# Fitting a helical minibinder to a peptidase A2 domain

An aspartate set in a loop was the most distinctive residue of this site on a peptidase A2 domain-containing protein from Bacteroidota. Near it lay strands bearing aliphatic side chains and a helix with both polar and hydrophobic ones. Structures and outcomes alike were computed, not measured in an assay.

Target sequence: MAKIPVELIELEHHNYHLLVQGKFEDGEKGYWIIDTGASKTVFDKKLEQYYTLVEPASDEEYQSAGISEGMVETGVGELQAMAFGKLKIKAQKVALINLEHVNEIYRKYRDVRICGLLGSDLLKKYQCVIDYKYETISFSRPRK

Starting binder, 73 residues: NDYEEILKQMERFLKQMRRNLTNKKLKKELDKDLKKFKKLAENAKNEEDFKEAVSFFFRIVLRFLRAEANNFQ

Modelled complex:
Amino acid sequence: MAKIPVELIELEHHNYHLLVQGKFEDGEKGYWIIDTGASKTVFDKKLEQYYTLVEPASDEEYQSAGISEGMVETGVGELQAMAFGKLKIKAQKVALINLEHVNEIYRKYRDVRICGLLGSDLLKKYQCVIDYKYETISFSRPRK
Amino acid sequence: NDYEEILKQMERFLKQMRRNLTNKKLKKELDKDLKKFKKLAENAKNEEDFKEAVSFFFRIVLRFLRAEANNFQ
């Protein structure tokens, strides 16, 4: 189990979002937005050094429905292993979305990089506990 | 000023995102959000107003990202 701090960001009255910092194998850090309403974990398509592109295995699993190319470049990638505190998460498939413009805007406020969205797939797999009292998230090894 | 330029960049991003949506329900939701964002941006006079507009922008973007993530099945 690894317990790490989250940053609470109030977006509107009583509407909070949580950021958690992860660490890539090269030692670089990135912030993840925790979103229990997202079924799939999302990663920034522009951070190409941290994933390999994956052709959709089938229309059923990773088909991007209703979104054309253009502004939102989507895809599927295998994100390299990375760490949240002491816990290393294994390489896994993630949805890829270009977050370049979001990050260009966000960096003017914070010295942070938003690299992705932690979805229910990852949160469930690693048995995450989100603790608003202590402002932490814990990650545990997957159940067998 | 810097705030005005940042807010204009955010507006352009939302408009481009709207243009590329094919889901009619999401497009209608974005139309409502875009109207509110434009109002917040046009009326922003201080740092607090600016932070409100920025927070609303990220709320919109997160909703869109969540919808995209949920379409990967």
């Amino acid at each position: 189990m690894a317990k790490i701090p989250v940053e609470l960001i109030e977006l509107e009255h009583h509407n909070y979002h949580l950021l958690v910092q992860g660490k890539f194998e090269d030692g670089e850090k990135g912030y993840w937005i925790i979103d229990t309403g997202a079924s799939k974990t999302v990663f920034d398509k522009k951070l190409e050094q941290y994933y390999t592109l994956v052709e959709p295995a089938s229309d059923e699993e990773y088909q991007s429905a209703g979104i054309s190319e253009g502004m939102v470049e989507t895809g599927v990638g295998e994100l390299q292993a990375m760490a949240f505190g002491k816990l290393k998460i294994k390489a896994q498939k993630v949805a890829l979305i270009n977050l370049e413009h979001v990050n260009e805007i966000y960096r003017k406020y914070r010295d942070v990089r938003i690299c992705g969205l932690l979805g229910s797939d990852l949160l469930k797999k690693y048995q995450c506990v989100i603790d608003y009292k202590y402002e932490t998230i814990s990650f545990s090894r997957p159940r067998k | 000023n810097d705030y005005e330029e940042i807010l204009k960049q955010m507006e352009r991003f939302l408009k481009q995102m709207r243009r590329n949506l094919t889901n009619k329900k999401l497009k209608k939701e974005l139309d409502k959000d875009l109207k509110k964002f434009k109002k917040l941006a046009e009326n922003a006079k201080n740092e607090e107003d600016f932070k409100e507009a920025v927070s609303f922008f990220f709320r919109i973007v997160l909703r869109f990202l969540r919808a995209e993530a949920n379409n990967f099945q």

In the starting model, the binder's R66 formed a salt bridge with that aspartate, D35. Binder helix 1 lay against the target's helix around H101 and I105, while helix 3 ran from the target's Y109 across the strands to K40. Each variant was made from the best design so far, the incumbent, and compared with it.

## F72I

Carrying F72I, the modelled complex appeared about as stable as the starting one. Near the end of helix 3, F72 had rested on the target's K40, Y62, V76 and A95. Isoleucine kept V76 and A95, added T74 and made a backbone hydrogen bond to K40, suggesting that this patch did not require a ring. The change was not kept.

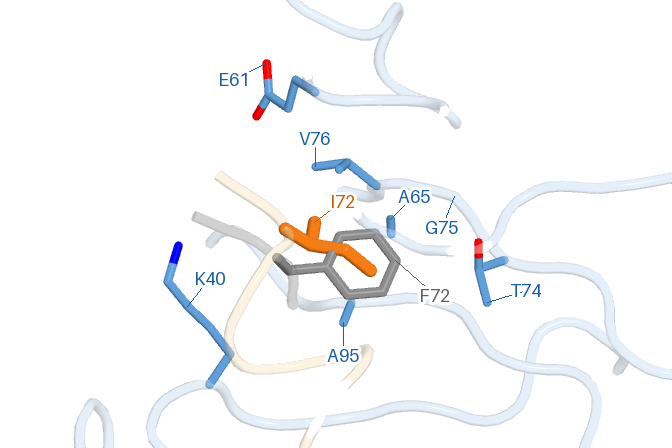
F72I beside target K40, T74, V76 and A95, with the old side chain gray, the new one orange and target residues blue. Only one of the repeated predictions is pictured each time, with dashes for its possible hydrogen bonds; only those that persist from model to model count as bonds in the text.

## N71Y+F72W

Where N71Y+F72W was made, predicted affinity was roughly preserved. N71 had only grazed the target, whereas tyrosine hydrogen-bonded to the backbone of S64 and lay along A65, G66 and I67. Tryptophan covered the target's A65 and T74 through V76, but the binder's L62 left H17. More contact with these loops brought no evident benefit, and the incumbent stayed.

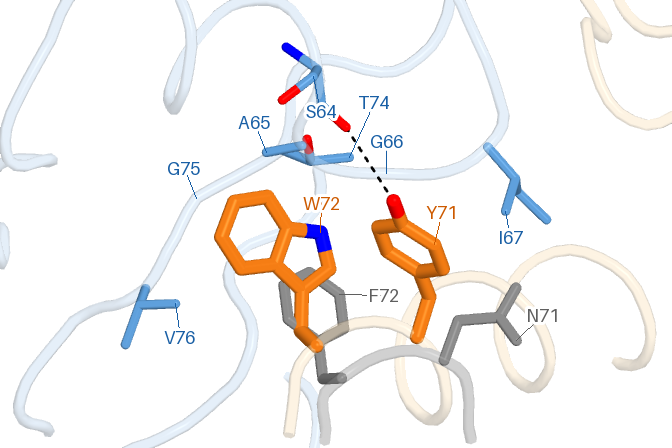
N71Y+F72W with target S64 through I67 and T74 through V76.

## L65K+N70I

L65K+N70I was predicted to be detrimental to binding. In helix 3, L65 had nestled against the target's I97 and L99, and N70 had hydrogen-bonded to G37 and S39. The variant could not be placed reliably and was dropped. Burying a charge on a hydrophobic patch was a plausible cost, though inseparable from the change at 70.

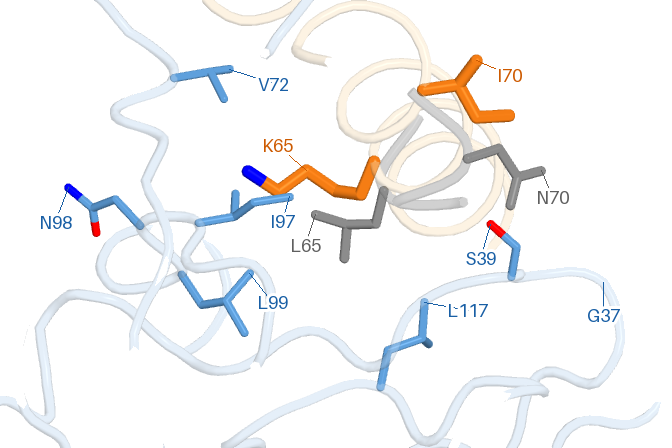
L65K+N70I laid onto the earlier design's pose, near target G37, S39, I97 and L99.

## E52K+F72I

In a word, the prediction for E52K+F72I was better. E52, in helix 3, had made no steady contact, and lysine only brushed the target's E12. I72 sat much as it had alone, and the binder's F58 gained the target's H17. Since F72I alone had been neutral, the gain pointed to E52K, perhaps because a positive charge suited the neighborhood of acidic E12. This variant became the incumbent.

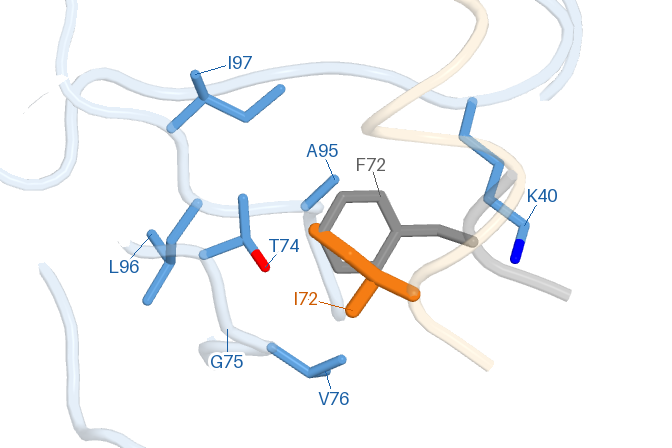
The F72I change of this pair, with target K40, T74, G75, V76 and A95.

## S55E+E68F+A69H+N70Y

For S55E+E68F+A69H+N70Y, the direction of predicted binding was steeply downward. Along helix 3, S55 had hydrogen-bonded to the target's E12 and N15, E68 had leaned on I97, A69 had skimmed the strands and N70 had bonded to S39. No dependable arrangement emerged for the variant, which was discarded. An acid beside E12 or crowding by three new rings might have been responsible.

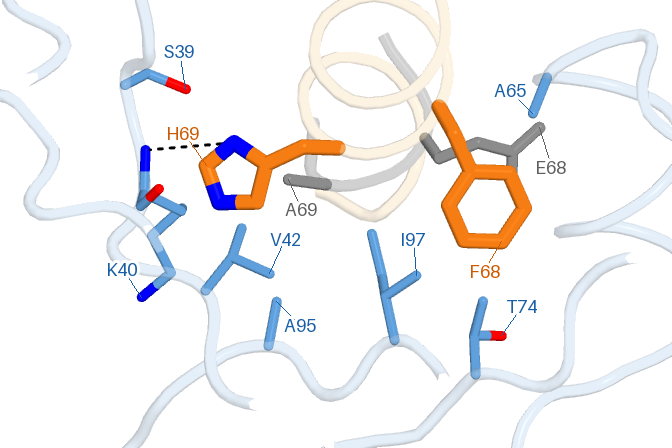
E68F and A69H near target K40, V42, A95 and I97.

## R59A

In models of the complex, the R59A variant bound less favorably than the incumbent. R59, in helix 3, had been only loosely near the target's E12 and N15, and alanine scarcely reached L11. The binder's S55 lost its hydrogen bonds to E12 and N15, although F56, L62 and N70 gained contacts. Arginine may have complemented the charge of E12 even without a close pairing, and it was retained.

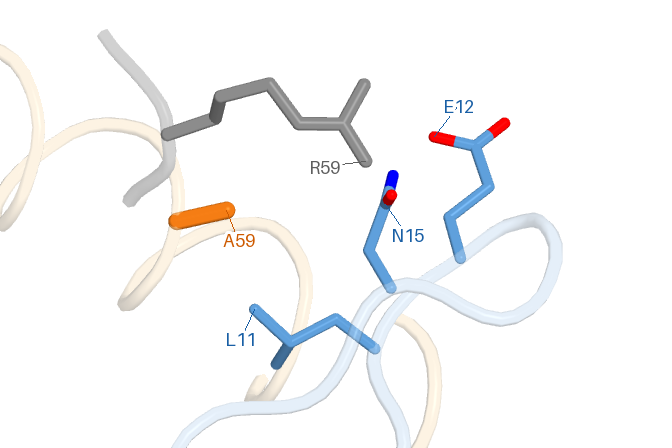
R59A with target L11, E12 and N15.

## K52M

Carrying K52M, the computed complex appeared less stable than the incumbent. Lysine had made only glancing contact with the target's E12, and the methionine variant had no trustworthy placement. Methionine is similar in length but uncharged, so a preference for positive charge fitted all three residues seen at this position. K52 stayed.

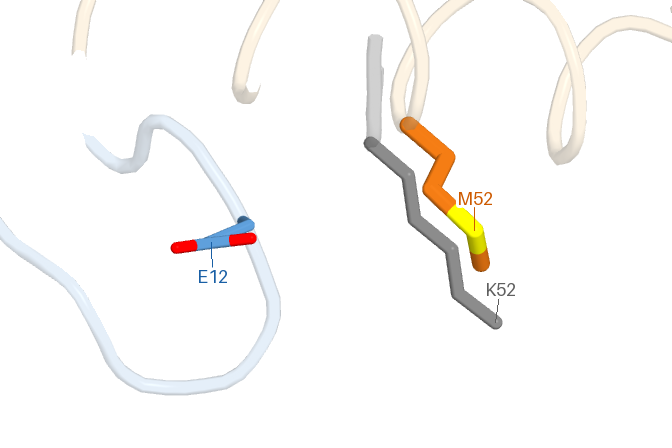
K52M beside target E12.

## F13N

Where F13N was made, predicted affinity climbed. In helix 1, phenylalanine had lain against the target's M71, H101 and I105. Asparagine still touched H101 and hydrogen-bonded to its backbone and to E104. The binder's V61 also reached H101, while M17 left M71 and N70 lost its bond to S39. An amide apparently matched this polar part of the target helix better than a ring, and the change was carried forward.

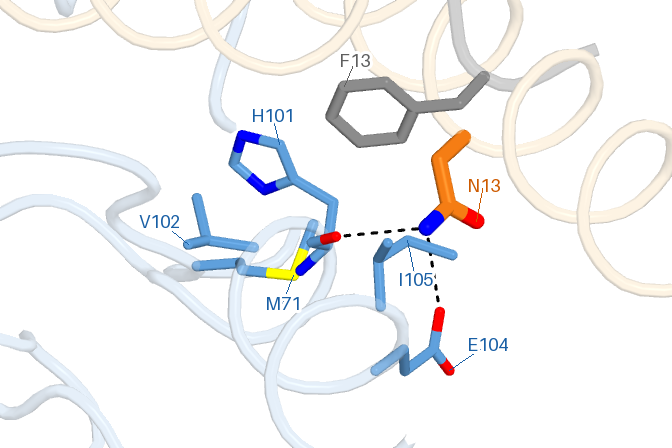
F13N with target M71, H101, E104 and I105.

## N13S+L65I+R66K

Relative to the incumbent, N13S+L65I+R66K was expected to weaken binding. Serine, probably too short, lost the hydrogen bonds to the target's H101 and E104. I65 kept I97 and L99 while trading L117 for V42, and K66 preserved the salt bridge with D35 but left G37. The lost bonds offered one explanation, but no change was isolated, and none was kept.

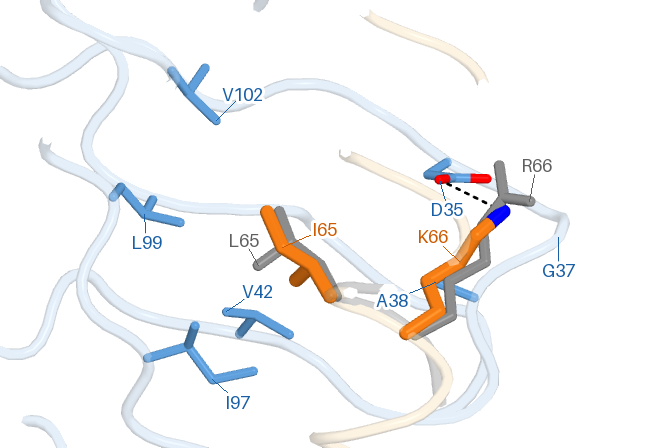
L65I and R66K near target D35, A38, V42, I97 and L99.

## S55N+E68A

The one-word forecast for S55N+E68A was worse. Serine's hydrogen bonds to the target's E12 and N15 gave way to asparagine's with the backbone of E10 and L11. A68 met the target's M71, where glutamate had skirted T74 and I97. The binder's R59 gained a salt bridge with E12, but N13 lost E104 and F58 lost L11 and H17, suggesting an unhelpful shift in seating. The incumbent stood.

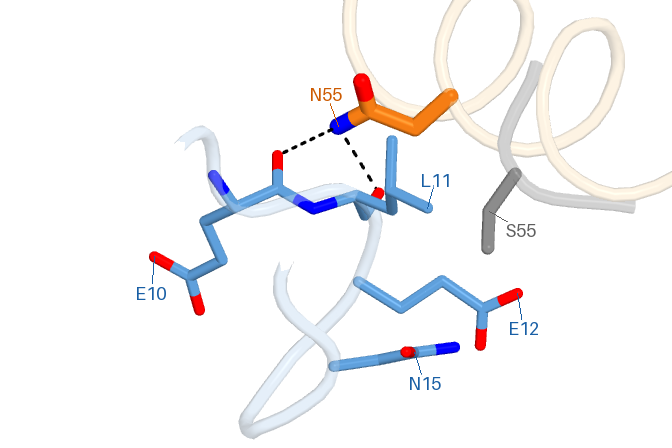
S55N with target E10, L11, E12 and N15.

## M17I+L65I

With M17I+L65I, predicted binding moved upward. In helix 1, I17 settled against the target's H101, which methionine had hardly reached. I65 kept I97 and exchanged L99 and L117 for V42, while the binder's F58 gained V102 and V61 left H101. Branched side chains may have fitted more snugly, though neither change was tested alone. Both entered the incumbent.

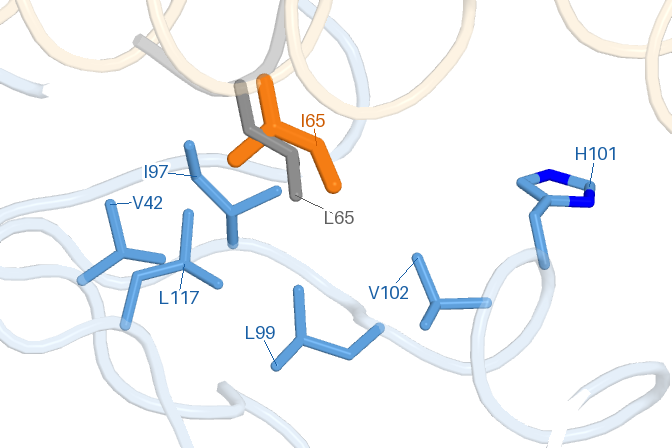
L65I among target V42, I97, L99 and L117.

## M10A+K51R+S55A

In the modelled complex, the M10A+K51R+S55A variant bound more favorably than the incumbent. A10, in helix 1, still touched the target's I105. In helix 3, K51 had rested on E12, whereas arginine hydrogen-bonded to the backbone of E10 and L11, despite lying near the target's positive R110. A55 gave up serine's hydrogen bonds and sat against L11 and E12. Smaller side chains may have let the helices settle closer, since the binder's V61 gained V102 and I65 gained L99. All three changes were adopted.

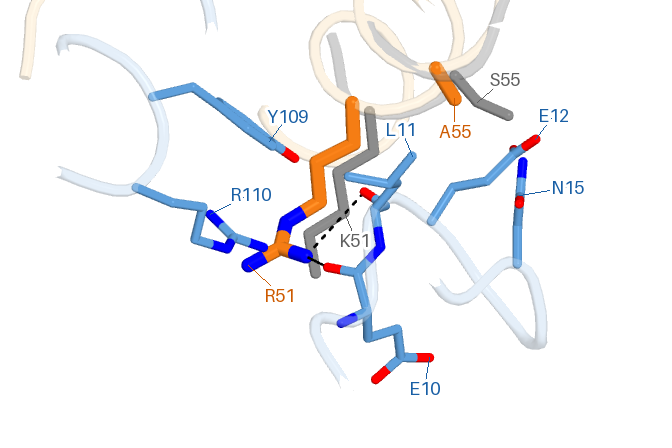
K51R and S55A with target E10, L11, E12 and R110.

## A10Q+F56L+I72L+Q73N

Carrying A10Q+F56L+I72L+Q73N, the predicted complex appeared far less stable. Q10 kept the target's I105, position 56 still made no steady contact, L72 added A95, and the terminal N73 drew back from K40. In helix 1, Q9 lost I105 and N13 lost its bond to the backbone of H101. These modest differences did not explain so large a fall. The variant was set aside.

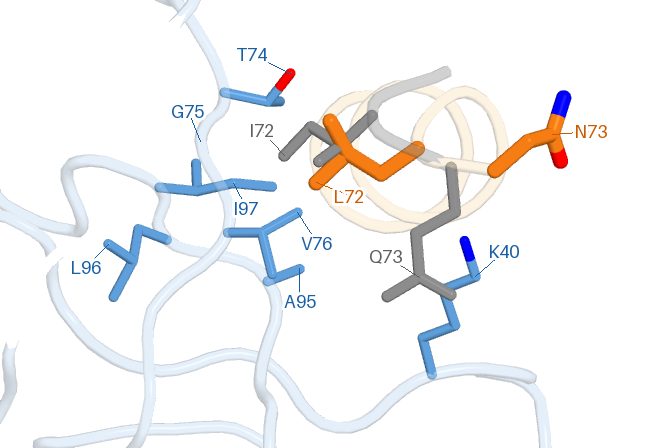
I72L and Q73N near target K40, T74, V76 and A95.

## N13D+F58V+I65L

Where N13D+F58V+I65L was made, computed affinity dropped sharply. From the middle of helix 3, F58 had spanned the target's L11, H17, V102, I105 and Y106, but valine reached only L11. D13 hydrogen-bonded to H101 yet placed a negative charge beside E104, and L65 lost V42. Lost packing and charge repulsion were both plausible causes, and the incumbent remained.

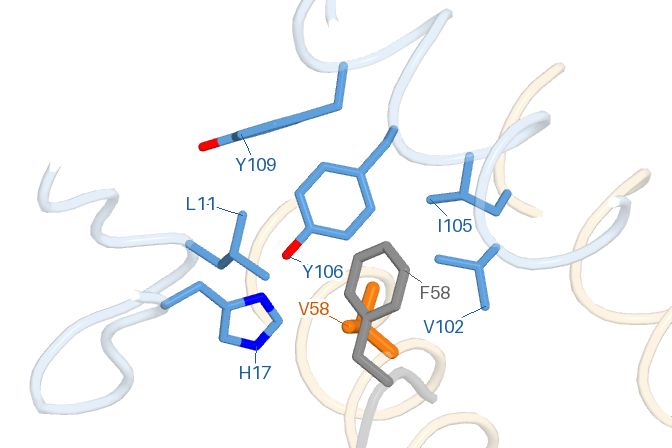
F58V among target L11, H17, V102, I105 and Y106.

## F58L+L62F+A69M

F58L+L62F+A69M was predicted to be strongly detrimental. Leucine at 58 held only the target's V102 and Y106. Farther along helix 3, F62 added H17, I33 and V102 to its L117 contact, and M69 pressed on V42, A95 and I97, which alanine had only skimmed. The binder's I17 left H101 and R51 lost its backbone bonds. The added bulk may have displaced the helix or failed to replace the ring at 58. Nothing was carried forward.

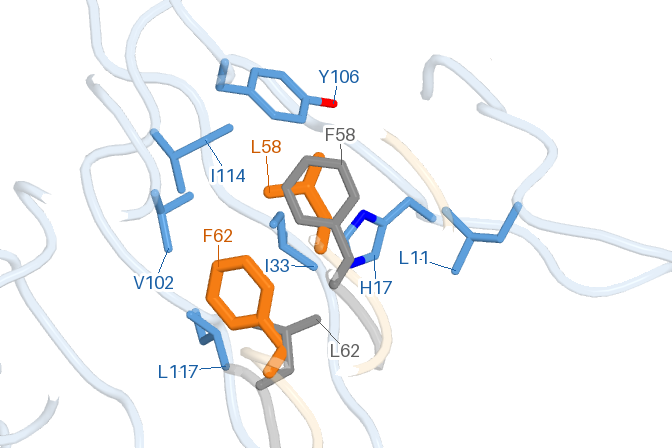
F58L and L62F with target H17, I33, V102, Y106 and L117.

## I6F+Q16K+N20D+N70A

Summed up in a word, the prediction for I6F+Q16K+N20D+N70A was better. In helix 1, I6 had touched only the target's K108, whereas phenylalanine also covered I105 and Y109. K16 lay more fully on H101 than glutamine had, and D20 hydrogen-bonded to N98 in place of asparagine's contact with E69. Position 70 stayed marginal near S39 and K40, and the binder's R51 lost its backbone bonds. Fuller coverage of the target helix was a reasonable explanation, though the four changes were judged, and kept, together.

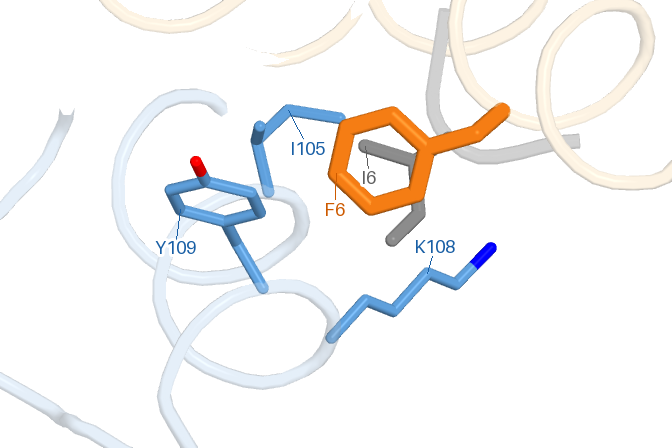
I6F with target I105, K108 and Y109.

## The resulting design

That last variant was the best overall, with a confidently modelled interface and far better predicted binding than the start. It carried I6F+M10A+F13N+Q16K+M17I+N20D+K51R+E52K+S55A+L65I+N70A+F72I.

Final sequence: NDYEEFLKQAERNLKKIRRDLTNKKLKKELDKDLKKFKKLAENAKNEEDFRKAVAFFFRIVLRFIRAEAANIQ

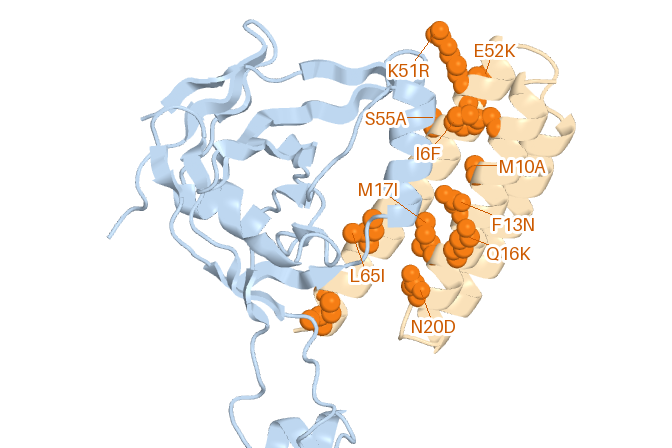
The whole final complex, with the target pale blue, the binder pale orange and side chains that differ from the start as orange spheres.

## What the target asked of a binder

On helix 1, the predictions favored following the mixed chemistry of the target helix. The clearest case was a neutral amide at 13, bonding to the target's H101 and E104. Supported only in combination were an aromatic ring at 6 and alanine at 10 near I105, lysine at 16 and isoleucine at 17 against H101, and aspartate at 20 facing N98.

On helix 3, the favored designs kept phenylalanine at 58 between the target's strands and helix, aliphatic side chains at 62 and 65 on the strands, and arginine at 66 paired with D35. Near the target's E12, the predictions favored positive charge at 52 and 59 even with little direct contact, and accepted arginine at 51 with a small residue at 55. Position 72 tolerated several hydrophobic side chains.

The predictions argued against removing the charges at 52 and 59. Less certainly, because the changes came in groups, they also disfavored shrinking 58, placing a charge at 65, setting acids at 13 or 55 opposite the target's glutamates, and crowding positions 68 to 70 with large side chains.